Designing an antibody Fv against a helix-turn-helix transcriptional regulator from Levilactobacillus brevis

Target sequence: MELAEIIGENLRVLMAISKIRVGELSTKSGISRNTITTLRKGKFKMIQTKSLQRLADCLNVTVAQLVTPFKEE

Starting Fv: VH: QVQLQQSGAELVKPGASVKISCKASGYRFTRHLINWVKQRPGKGLEWIGQILALIDNANYNGKFKGKATLTADKSSSTAYMQFSSLTSEDSAVYFCARYIDSDGRAFAYWGQGTTLTVSS VL: DIQMTQTTSSLSASLGDRVSISCRASQDVINNLNWYQQKPDGTVKLLIHYASKLHSGVPSRFSGSGFGTDYSLTITNLEQEDIATYFCQQDWYLPWTFGAGTKLEIK

Computed backbone of the complex, before any changes:
């Protein structure tokens, strides 16, 4: 799985677990709604490291967790 | 039906450690945040922290960092909160609660509470 | 941290009355404001989430209102079982914080 796909899926999962919508995440992170929507799709080529850190902070996870596939047993 | 069953009351001496459990049933344990809340007599409620078992991720109120440790056991669907270096100020009722209800964002399901008494 | 203020610590009312309990946040919480009831036996229940949305199974005589920093819980047709302490709580910014509570008594 490509890194962008992993981040996109993890964003979707974490936002669902906490019921955080795109608008709320945009407000808290300072990242535009369009960018968050693009990131959630998991098909982007680039992401700023600052954006990755802001998303992780807002979702209460580490950058490492955000870029690592979640495994459920 | 969602249930959170907490371990029984604890009487401990200052300086000791204690571990309180919260056994969850009726839902997918790993996909919901378990939160811990402190209530001292005549005081309000204080949020201690939360744990997401899916990724073994705990986040704490800074007031409780270094005092409380949150863990979870996926196989038994049980969340734990451990305190160390107990003092009389730790005497309280402690609740676990599941964040997120089907209707929205809130603590809709609460455990029955665990009374901790720290006494010399 | 967002401070949640319930200026009224204790409130007395008669059966059948309408009462309102206030909650003020130190910052805008964008309707991310919940209300809980704690009965004298210690049992805690959710009443209202997202400022005004009634939780399933809660009697319709409970309602929530407000926006920004100012929120309130209203109980109409007050019943004996409404003797409890009522807490507001914000879930917009961590750490999540609670008001100190308002104890409702029936005179």

The site combined helical target residues, including I17, S18, E24, K28 and Q65, with loop residues such as K19, N60, F70 and E72. In the starting design, heavy CDR-H1 addressed target E72, CDR-H2 lay against I17, N60, Q65 and F70, CDR-H3 met S18, K19 and E24, and light CDR-L3 covered E24 and K28. Numbering runs sequentially along each chain, and antibody residues are marked heavy or light. Nothing was measured at the bench; all structures and effects on binding were computed. Each design was built on the baseline, the best sequence up to that point, and compared with it.

Heavy I55P gave a large predicted loss. The isoleucine, in CDR-H2, had packed against target F70, and the proline variant could not be placed on the target with confidence. Proline shortens the hydrophobic reach and restricts the backbone, either of which may have spoiled the fit against the aromatic ring.

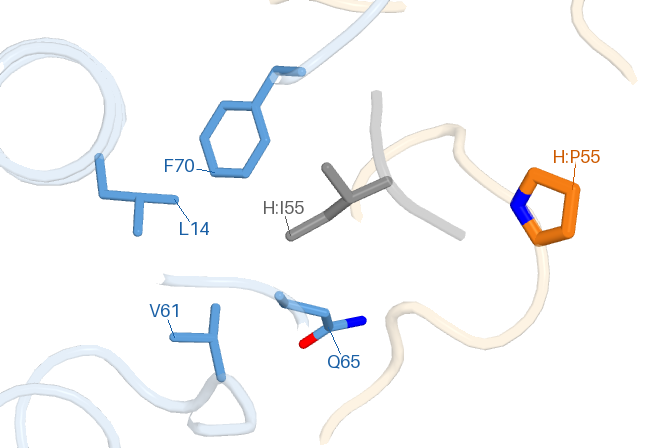
Heavy I55P, overlaid on the baseline pose near target Q65 and F70, with the old side chain gray, the new one orange and target residues blue. Only one of the repeated predictions is pictured each time, with dashes for its possible hydrogen bonds; some don't hold up in repeat predictions, and the text doesn't count them.

Heavy R105G was far inferior by the score. This CDR-H3 arginine had lain against target K19, hydrogen-bonded to its backbone and formed a salt bridge with target E24. Glycine has no side chain for any of these jobs, which probably explains why no reliable binding mode emerged.

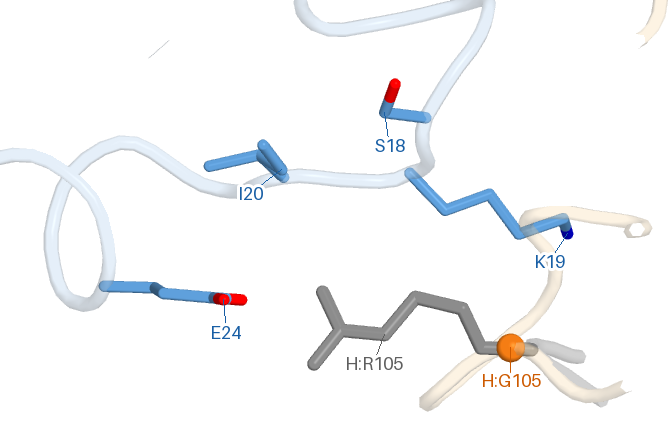
Heavy R105G, overlaid on the baseline pose near target K19 and E24.

The pair heavy N57S/light W92H underperformed badly in silico. Heavy N57 in CDR-H2 had rested on target Q65, while light W92 in CDR-L3 had covered target E24 and K28 and hydrogen-bonded to K28 through its own backbone. Both replacements were smaller and may have left too little contact surface, but the variant's position was uncertain and neither substitution could be blamed alone.

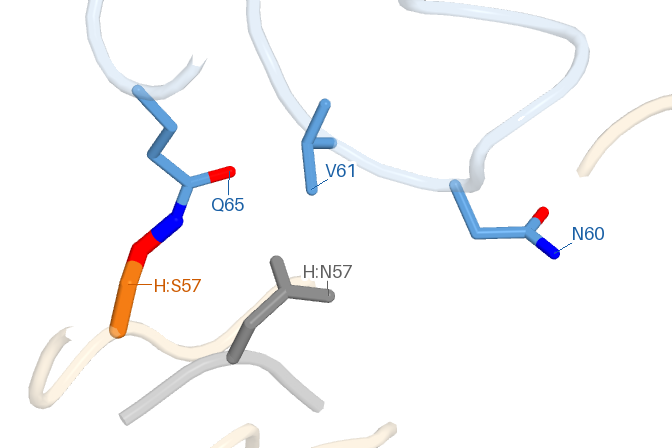
Heavy N57S with target N60, V61 and Q65.

Light L94I was predicted to be damaging. The CDR-L3 leucine had only grazed target N60, and isoleucine made no lasting contact. So small a change in contacts hardly explained the result, although branching next to the backbone might have suited the loop poorly.

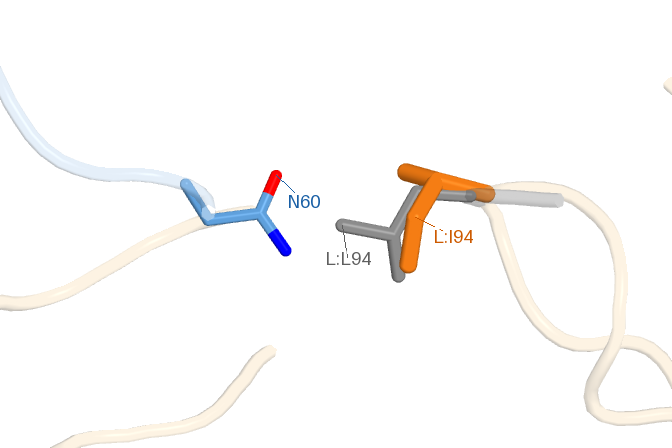
Light L94I beside target N60.

Heavy R28T was predicted to be tolerated, with no clear gain, so the baseline stood. Threonine gave up the salt bridge between this CDR-H1 position and target E72. Elsewhere, the backbones of heavy D101 and S102 gained hydrogen bonds to target K19, and heavy R105 came close to the like charge of target K28. The lost bridge seemed dispensable, perhaps because heavy R31 also paired with E72.

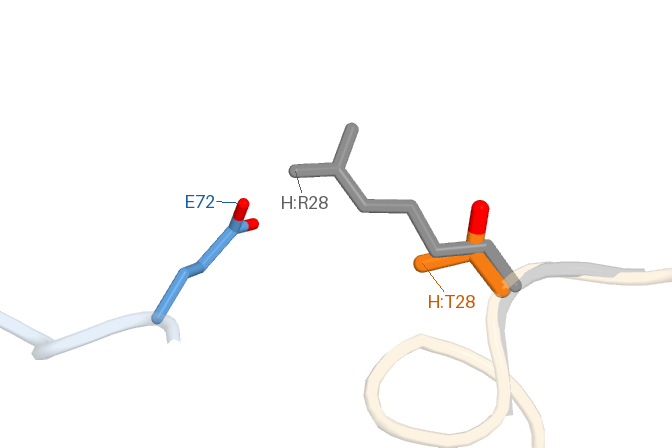
Heavy R28T beside target E72.

A large predicted loss followed heavy S102A. This CDR-H3 serine had made only marginal contact with target K19, yet removing its hydroxyl left the complex without a dependable pose. The contacts did not account for this; one possibility is that the hydroxyl helped hold the loop in shape.

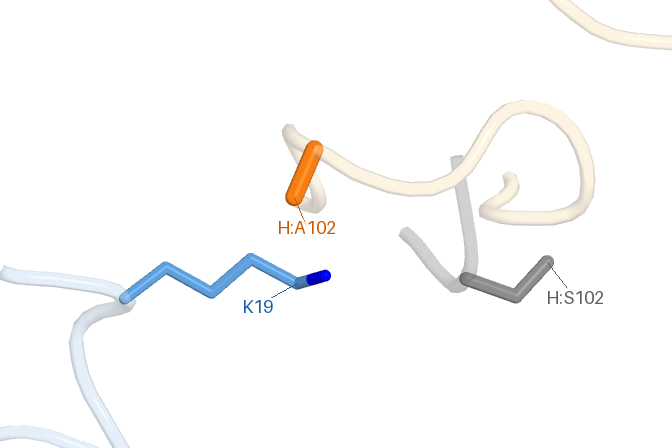
Heavy S102A, overlaid on the baseline pose near target K19.

Light L94S scored level with the baseline and was not kept. Like isoleucine, serine lost the faint contact with target N60, but it did so at no evident cost. That argued against the lost contact as the cause of the isoleucine penalty and pointed toward side-chain shape.

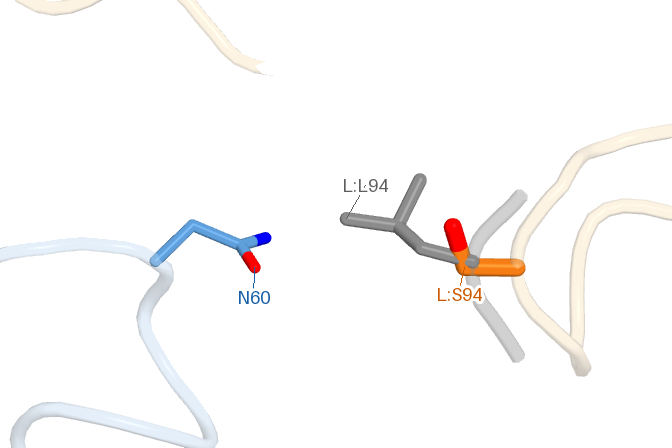
Light L94S beside target N60.

Heavy R105W was predicted to be severely damaging. Tryptophan offers ample surface, but it cannot reproduce arginine's salt bridge to target E24 and is poorly shaped to mimic its bond to the target K19 backbone. As with glycine, no convincing pose was found, suggesting that the position needed arginine's chemistry more than bulk.

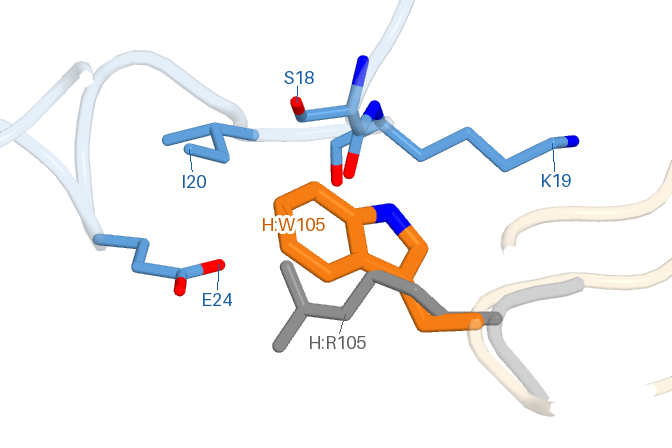
Heavy R105W, overlaid on the baseline pose near target K19 and E24.

Heavy R28N/R31L was inferior by the score. Both CDR-H1 salt bridges to target E72 disappeared: the asparagine made no steady contact, and the leucine merely brushed target I17. Since heavy R28 had been replaceable earlier, the glutamate may have needed at least one positive partner, although heavy R31L was never tested alone.

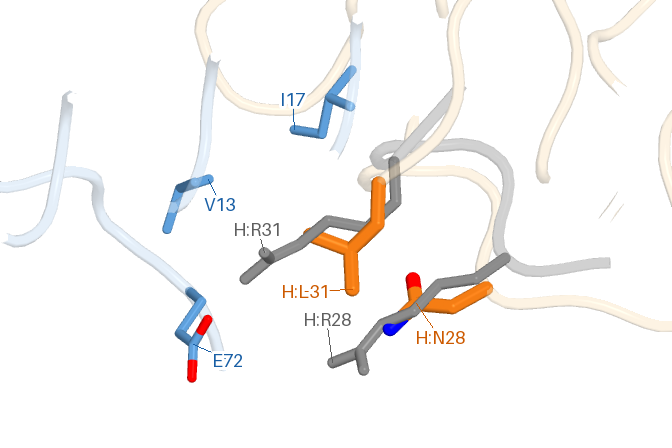
Heavy R28N/R31L with target V13, I17 and E72.

Light V29I produced a predicted gain and became the baseline. Neither valine nor isoleucine at this CDR-L1 position made steady contact with the target, so the contacts offered no explanation. The extra carbon may have improved packing within the light chain and supported the neighboring loops.

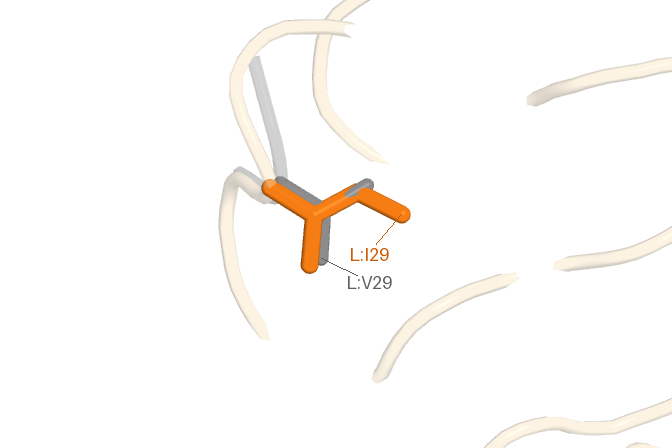
Light V29I, with no target residue close enough to be drawn.

Heavy I100Q/light K53R outperformed that baseline in silico, and both substitutions were carried forward. In CDR-H3, the isoleucine had packed on target S18 and K19, whereas glutamine scarcely reached K19. Light position 53, in CDR-L2, stayed off the target with either residue. Meanwhile heavy Y99 gained packing on target K19, and heavy D103 formed a salt bridge with target R21. The benefit may have come from CDR-H3 settling differently against this basic loop, but it could not be assigned to either substitution.

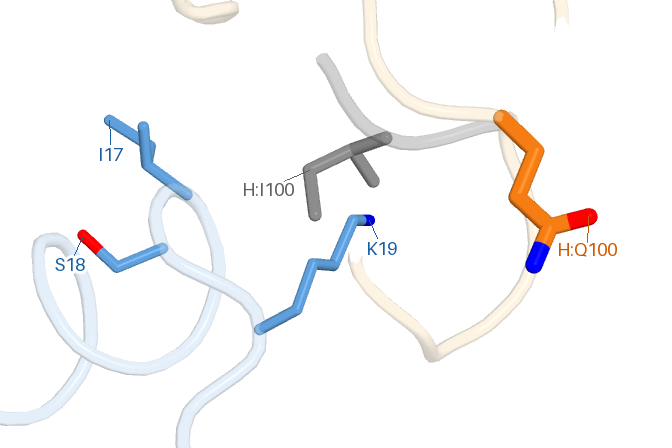
Heavy I100Q with target I17, S18 and K19.

Heavy Y99H made no appreciable difference to the score and was set aside. The smaller CDR-H3 ring lost tyrosine's packing against target K19, while the backbone of heavy Q100 gained a hydrogen bond to that lysine. One interaction may have offset the other.

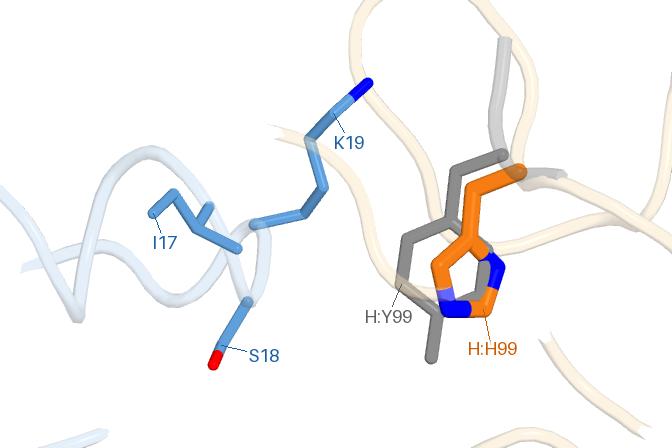
Heavy Y99H with target I17, S18 and K19.

Heavy L33Y was predicted to be advantageous and entered the baseline. Both leucine and tyrosine at this CDR-H1 position packed on target I17, but the broader ring plausibly covered that hydrophobic helix residue better. The heavy Q100 backbone also gained a hydrogen bond to target K19, while heavy N57 lost one to target Q65, so a small shift across the interface may have contributed.

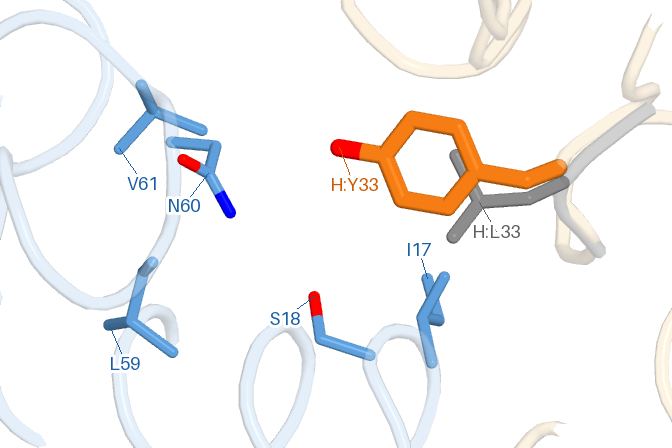
Heavy L33Y with target I17, S18, L59, N60 and V61.

Heavy D101N was neutral in silico, leaving the baseline unchanged. This CDR-H3 residue hydrogen-bonded to target K19 through its own backbone, which asparagine did equally, and heavy D103 added packing on target R21. The negative charge at heavy position 101 therefore appeared unnecessary, despite the lysine next to it.

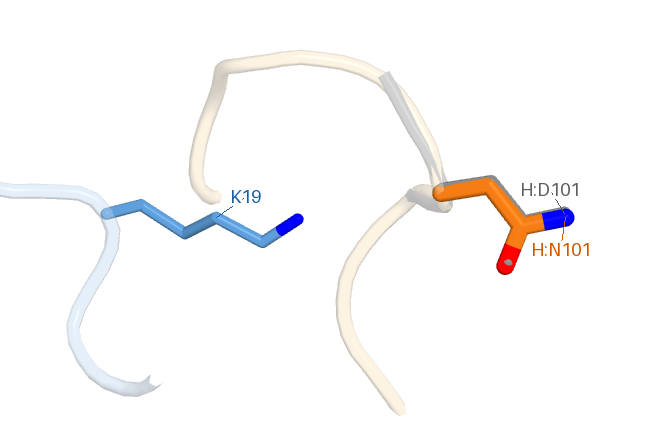
Heavy D101N beside target K19.

Heavy R28K/light W92F was predicted to be tolerated but offered no advance. The lysine did not maintain the salt bridge to target E72, again suggesting that this bridge was optional. Phenylalanine lost tryptophan's packing on target E24 but kept both the packing and the backbone hydrogen bond to target K28. A hydrophobic ring against the lysine's aliphatic stem may have been enough.

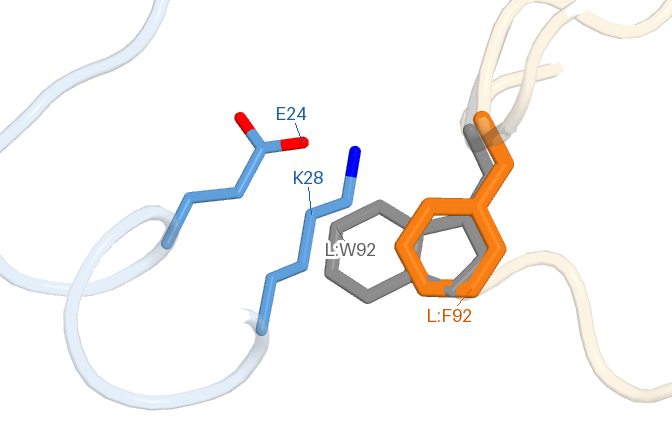
Light W92F with target E24 and K28.

Heavy D101K/R105Q brought a large predicted loss. Glutamine hydrogen-bonded to the backbone of target S18 but gave up arginine's contacts with K19 and E24, and escaping the like charge of target K28 did not make up for it. The new lysine barely reached target K19, losing the backbone hydrogen bond. Heavy Q100 and S102 also lost their bonds to K19, and heavy D103 its salt bridge to target R21. Removing the arginine and adding a positive charge beside a basic target loop could both have hurt.

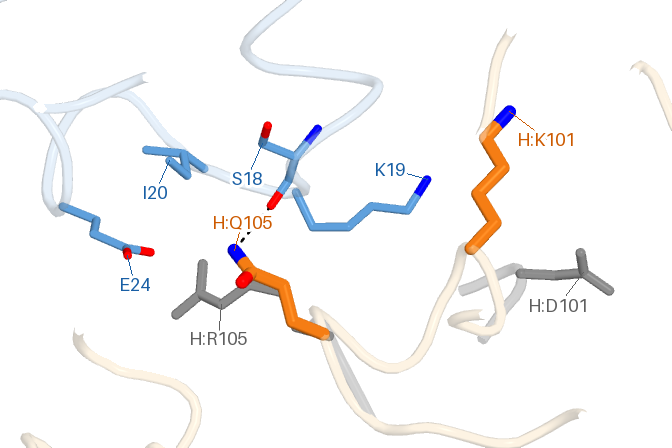
Heavy D101K/R105Q with target S18, K19, I20 and E24.

With heavy Q100I/light W92F the score was essentially unchanged, and the pair was not adopted. The restored isoleucine made the same backbone hydrogen bond to target K19 as glutamine, and phenylalanine again held target K28 while releasing E24. Glutamine's side chain thus seemed inessential in this background, leaving the source of the earlier paired gain unresolved.

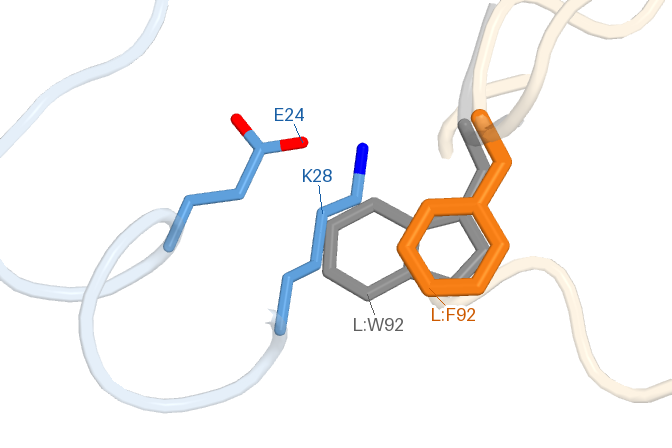
Light W92F with target E24 and K28.

Heavy L52E/Y99K fell far below the baseline in silico. Glutamate in CDR-H2 still packed on target I17, but it put a charge against a hydrophobic side chain. Lysine in CDR-H3 only skimmed target S18 and K19, replacing tyrosine's packing with a potentially repulsive charge. Heavy I55 and N57 also lost their packing on target Q65. Either mismatch could have been responsible.

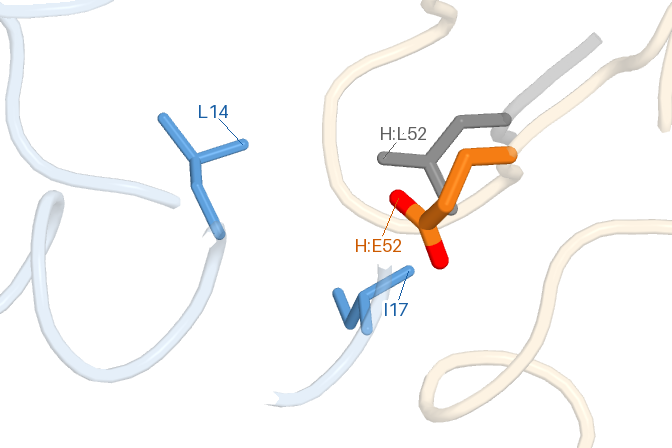
Heavy L52E with target L14 and I17.

The best design overall carried heavy L33Y/I100Q and light V29I/K53R. It was far superior to the starting Fv by the score, and its interface was predicted with confidence.

Final Fv: VH: QVQLQQSGAELVKPGASVKISCKASGYRFTRHYINWVKQRPGKGLEWIGQILALIDNANYNGKFKGKATLTADKSSSTAYMQFSSLTSEDSAVYFCARYQDSDGRAFAYWGQGTTLTVSS VL: DIQMTQTTSSLSASLGDRVSISCRASQDIINNLNWYQQKPDGTVKLLIHYASRLHSGVPSRFSGSGFGTDYSLTITNLEQEDIATYFCQQDWYLPWTFGAGTKLEIK

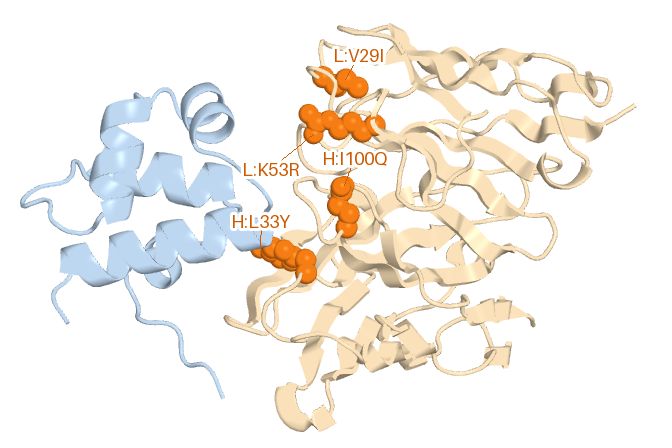
The final complex, with the target pale blue, the antibody pale orange and side chains differing from the start as orange spheres.

Taken together, the predictions favored hydrophobic cover for target I17 and F70, supplied by tyrosine at heavy 33, leucines at heavy 52 and 54, and isoleucine at heavy 55. Around target K19 they favored an intact CDR-H3, with backbone hydrogen bonds from heavy 100 to 102, serine at heavy 102 and, above all, arginine at heavy 105 reaching target E24. In the final model heavy D103 paired with target R21, and heavy N57 and N59 bonded to the target N60 backbone. Target E72 appeared to want a positive partner, with heavy R31 the one to keep, and target K28 was suited by tryptophan or phenylalanine at light 92. Isoleucine at light 29 was favored without touching the target.

The predictions disfavored replacing heavy R105 or S102, proline at heavy 55, isoleucine at light 94 and removing both arginines facing target E72. On the weaker evidence of paired substitutions, they also advised against a charge on target I17, lysines next to target K19, and shrinking heavy N57 and light W92 together.